Engineer: The site on the UPF0336 protein BN10_840012 poses a mixed chemical problem: a strand edge offers backbone hydrogen bonds, while the helices and loops beside it mingle hydrophobic and acidic side chains. How does a minibinder of 87 residues suit both?

The target sequence is MAVNTEFVGRIYPPSGPYAVSAEDIAAFAAAVGATDPVHTDVEAARAAGYADVIAPPTMAVIWEQRSSRAYVADPEAGIDYSRVVHGEESFAHHRPIVAGDELTATTRVDAIRQAGGHSMITVVTDLADAGGAPVCTASSTIVVRGGE

The starting binder is MLEIRIIQFDENTTLEDVKNDPEFKGYVVLPARKIKGLDFKKILAEAKKEESEKGINPYALADVKSFVNLGSFKGGAVYVLIKKTED

Predicted starting complex, target first:
């Protein structure tokens, strides 16, 4: 199975909006062990200058994965998940994600580089608020090993 | 803007290698996974001191460790790089 390089530059239709609830933030924080009270206590979050409780900074991965599923799960993309190694995950936050946000996610296949029988795929997901303002850009780089 | 990068390097890549790489100038570098043969407590203490000096919010730190613990990365030397810039 070979990674299909014709997917480079593909932009997928926006997905969402995804409602961000305080309950979901608290559940994610508990699951990842993020114990800062800004994630669970509105009074603490407001004292820190936020409108409401804020998502831990890696929570954007949830909406990134929902949005990027259209590419990642496409059999025509040629990605053999038994051969995948995660190389990098990055988040660029213009502001924290806050309870009450409604996020629209747009995924694009940013790059596919092939070297040494391996393919390096960079997939970028932009999260925007209801007004279209950027909130977070999540990027994932995976290496798909060639051969056996 | 708060930029967080979680990168898997070759298993022999040291904290010093990452800190001295000009590609990562301006980032606070943290070990995301215990690295064999290194003084993990000393590295953590140095990284926290550097974070305080650069004014990076503790909010950025707690979650990154947990993300790595969820098994997104399968091996190697995993480092977290954090940078705050003016928009």

Analyst: Every structure and binding effect here is computed, not measured. At the start, binder L2, I4, I6 and Q8 pair backbones with target H93, F91, E89 and G87, and binder R5 forms a salt bridge with target E88. Binder D63 and F67 sit against target T58, and binder F73 rests on target H86 and E88.

Engineer: Would dropping the candidate E3S+F73H from the panel mean missing a better binder?

Analyst: No, predicted binding declines. Binder position 3 only grazes the target either way. In the binder loop, H73 meets target V85 instead of H86 and E88, and the pose shifts. A more polar ring may suit that patch less well, though neither edit is isolated.

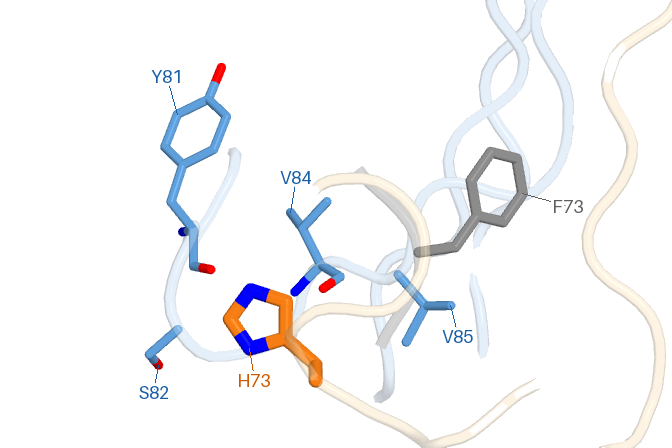
F73H near target V84 and V85, with the old binder laid onto the new pose, the old side chain gray, the new one orange and target residues blue. Each close-up shows one of several predicted models, with close polar atoms joined by dashes; the discussion ignores those that don't recur across predictions.

Engineer: Say what Q8Y+D63Y does to the interaction.

Analyst: It loosens the modelled interaction. Binder Y8 still pairs with target G87 but loses glutamine's hydrogen bond to the H86 backbone. In the binder's third helix, Y63 gives up aspartate's contacts with target P56, P57 and T58. The pose shifts, perhaps because the ring lacks room there.

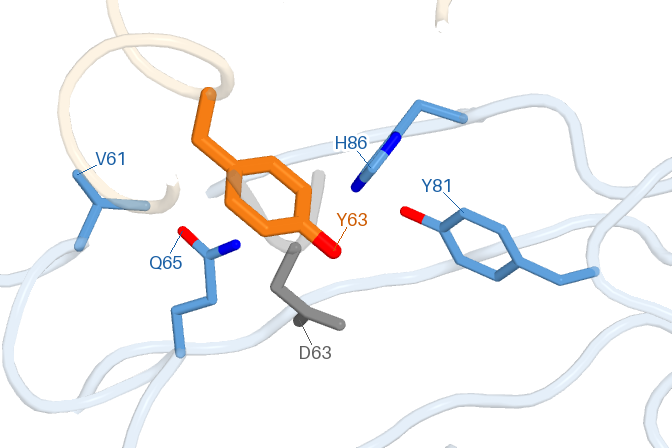
D63Y with target V61, Q65, Y81 and H86, the old binder laid onto the new pose.

Engineer: Gain, loss or no change from L2P?

Analyst: A predicted loss. Binder L2, in the first strand, shares a backbone hydrogen bond with target H93, whereas P2 only brushes that strand. Proline has no amide hydrogen and restricts the backbone, which probably spoils the pairing.

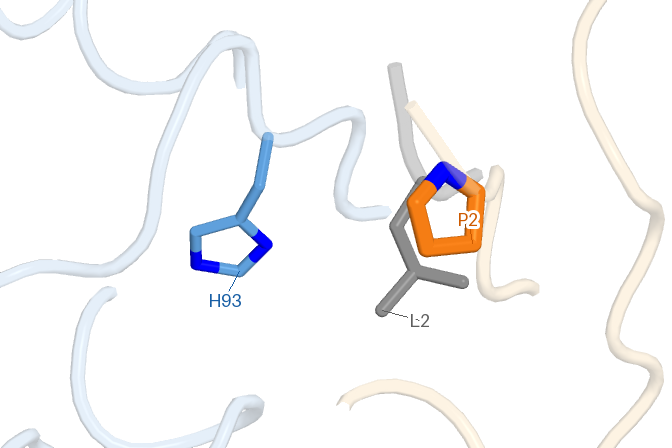
L2P beside target H93.

Engineer: Assume R5Y+D63W is introduced. Is binding predicted to drop?

Analyst: Yes, it is predicted to drop sharply. The edits remove the binder's salt bridge to target E88 and aspartate's hydrogen bonds to target T58. No reliable pose emerges, so the new contacts are unknown; lost charge pairing and added bulk are both plausible causes.

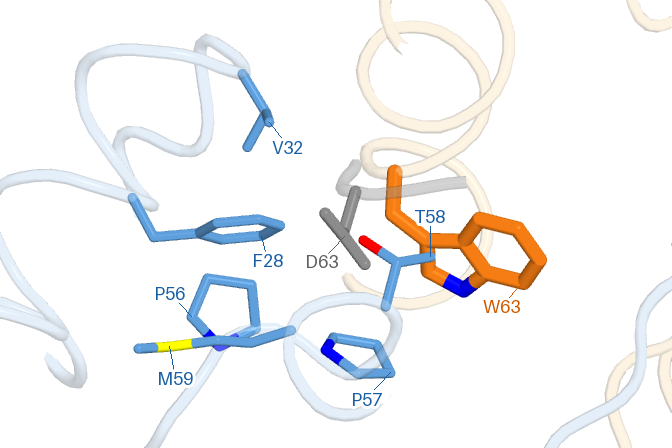
D63W among target F28, V32, P56, P57 and T58.

Engineer: Relative to the best design so far, would F67L be expected to raise or lower binding?

Analyst: Neither, most likely. In the binder's fourth helix, F67 touches target T58, V61 and E89, while L67 keeps only T58. A smaller hydrophobic side chain seems adequate, but the starting design stays in place.

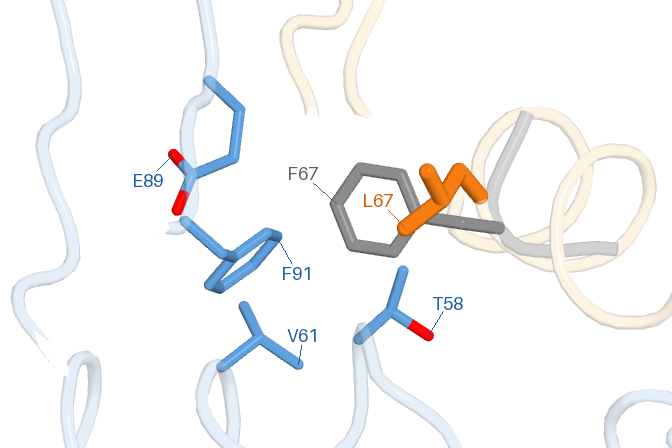
F67L with target T58, V61, E89 and F91.

Engineer: If I leave out I4D+D63V, do I miss a better binder?

Analyst: No, computed binding falls steeply, with no trustworthy pose. Binder I4 lies against target P57, so aspartate would put a charge in a nonpolar spot. Binder V63 also lacks a side chain that can hydrogen bond to target T58. Either edit could be responsible.

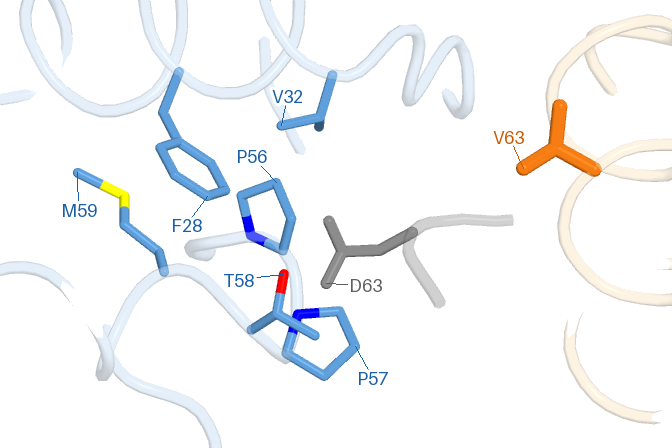
D63V laid onto the earlier pose, near target P56, P57 and T58.

Engineer: What does I6N+D63S do to the interaction?

Analyst: It is predicted to loosen it. Binder N6 keeps its strand pairing with target E89 and adds a hydrogen bond to that backbone, but binder S63 hardly reaches target P57 and T58. The added bond apparently cannot offset losing isoleucine's hydrophobic bulk, aspartate's contacts, or both.

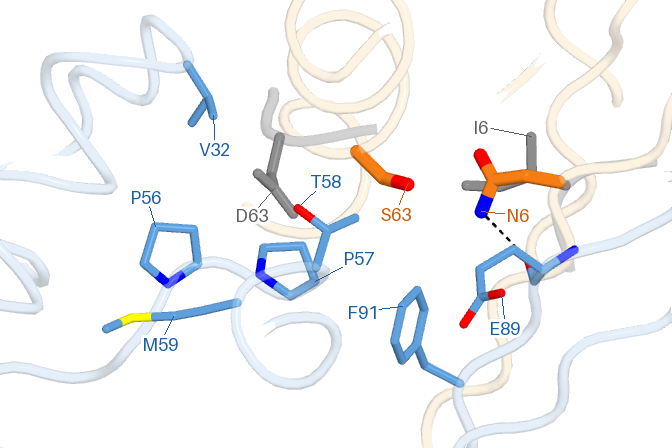
I6N+D63S with target P57, T58, E89 and F91.

Engineer: Is R5Y+F67S a gain, a loss or no change?

Analyst: A large predicted loss, with a pose too uncertain to show the new contacts. Binder Y5 cannot make arginine's salt bridge to target E88, and binder S67 is probably too small and polar to replace phenylalanine against target T58, V61 and E89. Either edit, or both, could account for the drop.

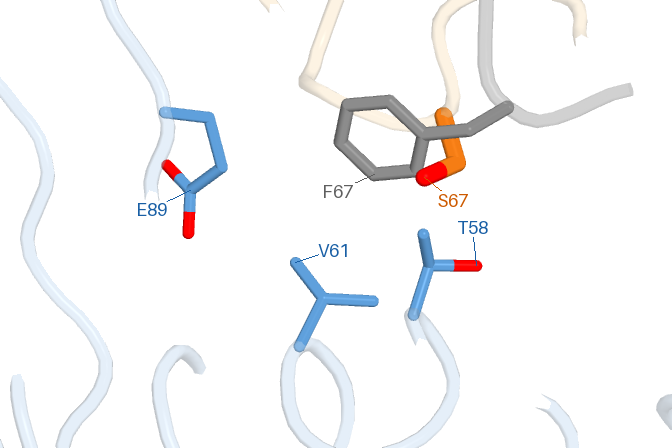
F67S laid onto the earlier pose, near target T58, V61 and E89.

Engineer: Assume N57P is introduced. Is binding predicted to drop?

Analyst: No, it is predicted to rise greatly, and the edit is carried forward. Binder position 57 lies in a loop and has no lasting target contact as either residue. Nearby, binder Y59 picks up target V38, while other contacts come and go. Proline may stiffen the approach to the third helix, but the contacts alone do not explain the size of the gain.

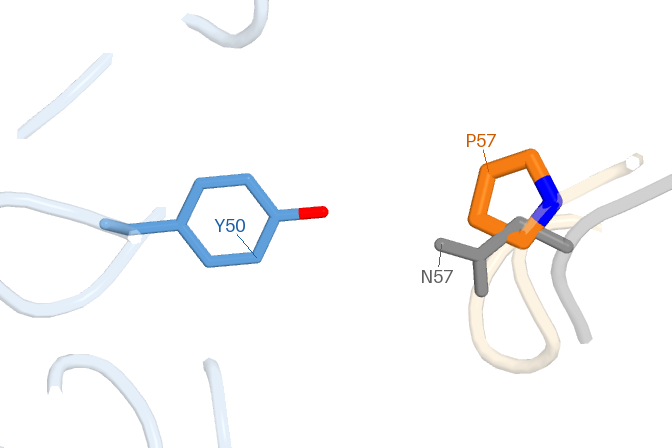
Binder edit N57P with target Y50.

Engineer: Would Q8N be expected to raise or lower binding against the best design so far?

Analyst: Neither; binding is predicted to stay level, so Q8 remains. Both binder residues pair with and lie against target G87. The shorter amide adds a hydrogen bond to the target H86 backbone, without evident benefit.

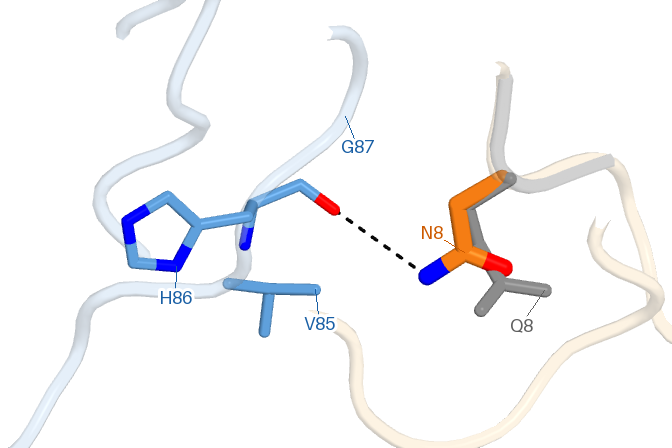
Q8N with target V85, H86 and G87.

Engineer: Would skipping L70P mean missing a better binder?

Analyst: No, it is predicted to bind about the same, and it is not kept. Binder L70, in the fourth helix, covers target F28 and V32, while P70 has no persistent contact. The contacts do not explain why that loss is tolerated.

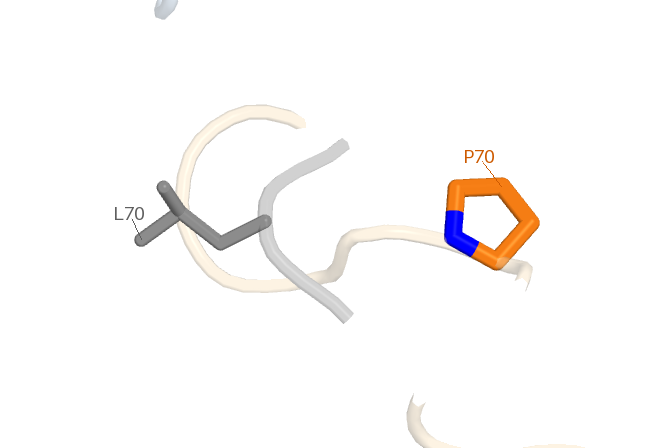
L70P with the old binder laid onto the new pose and no target residue close enough to draw.

Engineer: Say what L44V+S72D does to the interaction.

Analyst: Nothing notable; the modelled interaction holds. Binder position 44, in the second helix, stays off the interface. In the binder loop, D72 touches target H86 just as serine does, so the charge seems to add little.

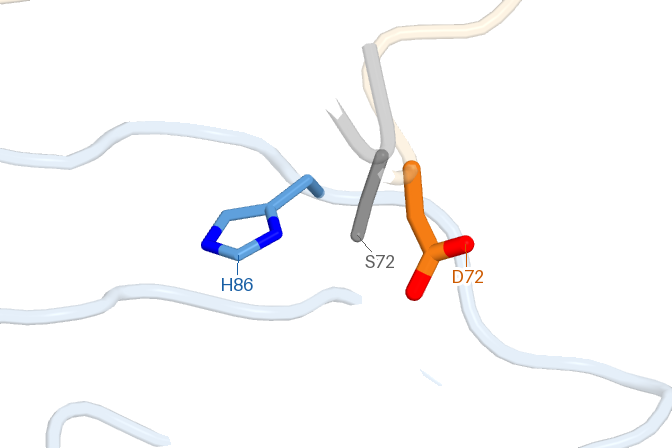
S72D beside target H86.

Engineer: Gain, loss or no change from S72N?

Analyst: No predicted change, so serine stays. Binder S72 simply rests on target H86, whereas N72 hydrogen bonds with target V84 and H86 and touches V85. Such bonds may only repay the cost of taking polar groups out of water.

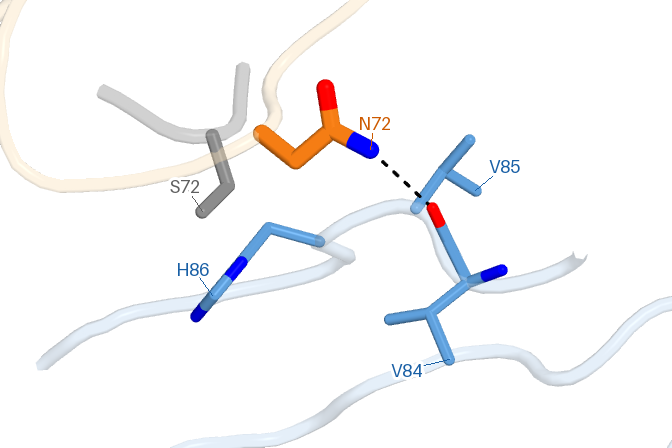
S72N with target V84, V85 and H86.

Engineer: Assume F67L+S72F goes in. Is binding predicted to drop?

Analyst: No, it is predicted to rise, and both edits join N57P. Binder F72 reaches beyond target H86 to V61, Q65 and E89. Binder L67 meets target T58, V61, E89 and F91, where F67 in this background meets only T58. The new ring may fill space that leucine leaves open. F67L alone is modelled as neutral in the starting design, but no candidate isolates S72F, so the credit belongs to the pair.

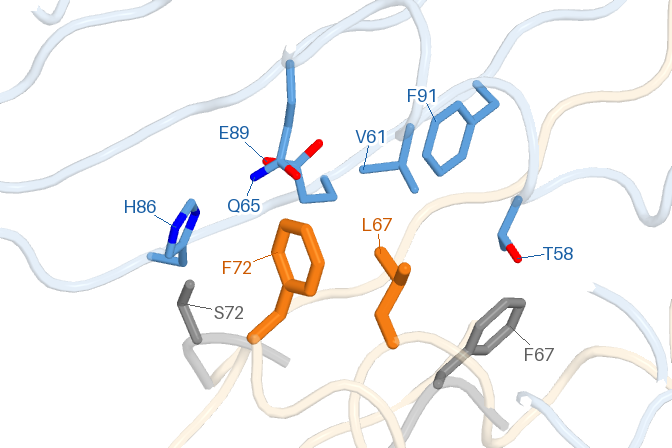
F67L+S72F among target T58, V61, Q65, H86, E89 and F91.

Engineer: Relative to the best design so far, should Y59E+F73V raise or lower binding?

Analyst: It is expected to lower it by a wide margin. Binder Y59, in the third helix, spreads across target D36, V38, H39, Y50, I54 and P57. E59 retains only target Y50 and I54, albeit with a hydrogen bond to Y50. Binder V73 loses target E88 and E89 and scarcely reaches H86. Removing both rings probably uncovers too much surface.

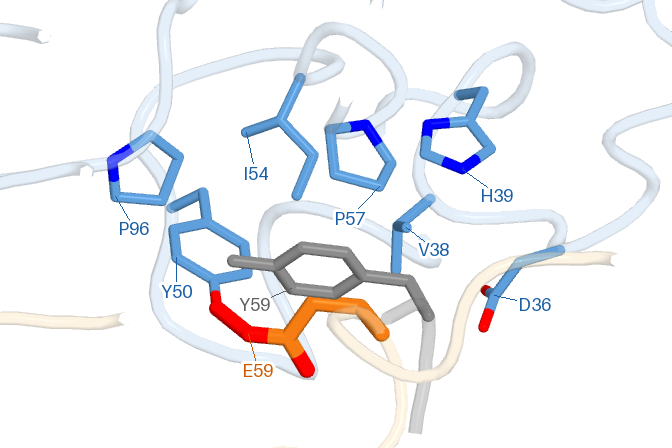
Y59E with target D36, V38, H39, Y50 and I54.

Engineer: If I drop L30I+D63A from the panel, do I miss a better binder?

Analyst: Yes, it is predicted to bind better, and both edits are carried forward. Binder position 30, in the second strand, has no stable target contact before or after. Binder A63 gives up the hydrogen bonds to target T58, yet binder A62 now settles on target A34 and P57, and binder I4 on target F91. Alanine may favor the helix and avoid burying a charge, although binder I30 could contribute through the fold.

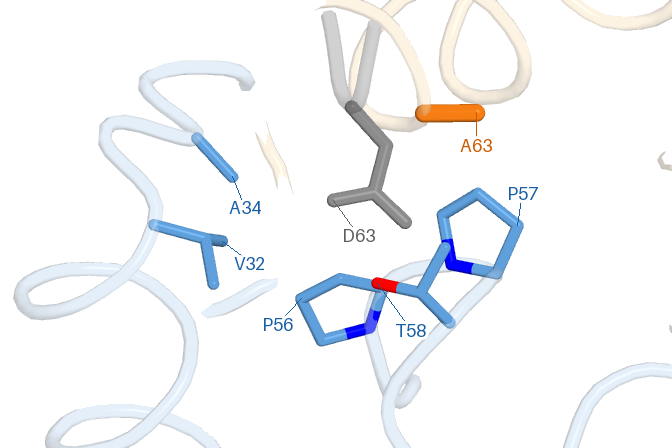
D63A near target V32, A34, P57 and T58.

Engineer: What does A62L do to the interaction?

Analyst: It loosens the computed interaction. Binder A62 fits against target A34 and P57, while L62 trades these for the charged target D36, and binder I4 loses its packing against target F91. Leucine seems a poor shape for this close approach of the helix.

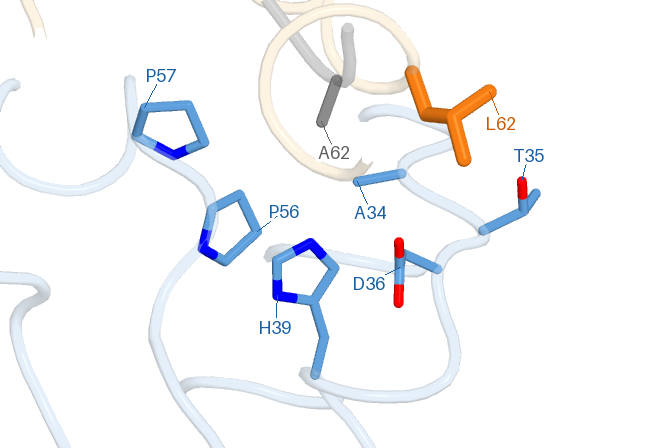
A62L with target A34, D36, H39 and P57.

Engineer: Gain, loss or no change from F73S?

Analyst: A predicted loss. Binder F73 covers target H86, E88 and E89, and serine holds none of them. Binder L67 also loses target T58 and V61. This lone edit suggests that the ring both supplies contact and steadies neighboring packing.

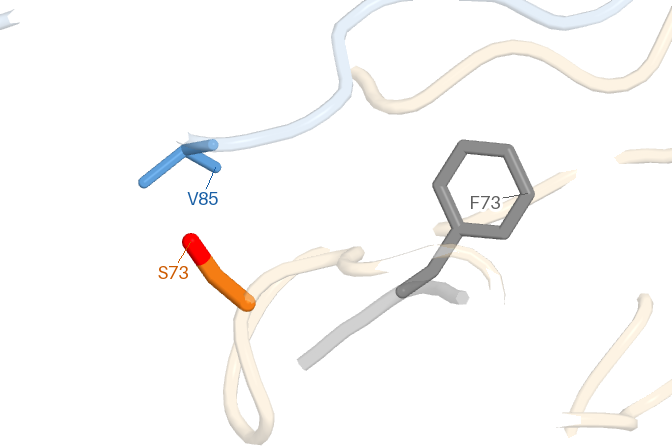
F73S with target V85, the old binder laid onto the new pose.

Engineer: With Y59I+A62E introduced, is binding predicted to drop?

Analyst: No, it is predicted to stay level, so neither edit is kept. Binder I59 touches only target D36 and H39, giving up most of tyrosine's reach. Binder E62 retains target A34 and P57 and hydrogen bonds to target H39 and the D36 backbone, though it sits near that aspartate's like charge. The gains and losses may cancel.

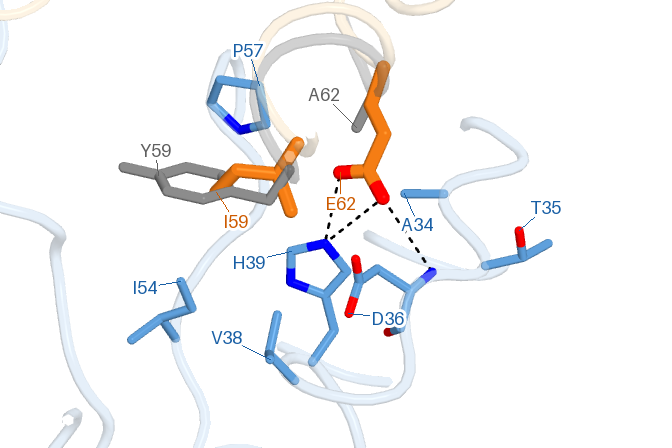
Y59I+A62E among target A34, D36, H39, I54 and P57.

Engineer: Which design ranks highest overall?

Analyst: The one carrying L30I+N57P+D63A+F67L+S72F. It is predicted to bind far better than the start, and its interface is modelled with confidence.

Its sequence is MLEIRIIQFDENTTLEDVKNDPEFKGYVVIPARKIKGLDFKKILAEAKKEESEKGIPPYALAAVKSLVNLGFFKGGAVYVLIKKTED

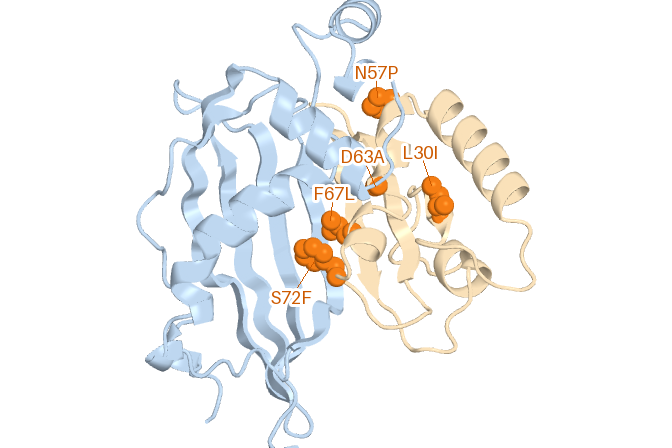
The whole final complex, with the target pale blue, the binder pale orange and side chains that differ from the start as orange spheres.

Engineer: What does this target want from a binder?

Analyst: The predictions favor an unbroken binder strand pairing through positions 2, 4, 6 and 8, with hydrophobic I4 against target P57 and F91, and positive R5 facing target E88. They favor binder rings at 72 and 73, around target H86 and E89, with leucine at 67 beside them. Binder position 57 does best as proline. Binder Y59 covers the patch around target H39 and Y50, though isoleucine serves when paired with E62. Alanine suits binder positions 62 and 63, the latter seen only alongside I30.

They argue against proline at binder position 2, leucine at 62 and losing phenylalanine at 73. On the weaker evidence of paired edits, they also disfavor aromatic or branched residues at 63 and acids at 4 or 59. Extra hydrogen bonds alone bring little predicted benefit; the better designs keep the strand paired and pack closely beside it.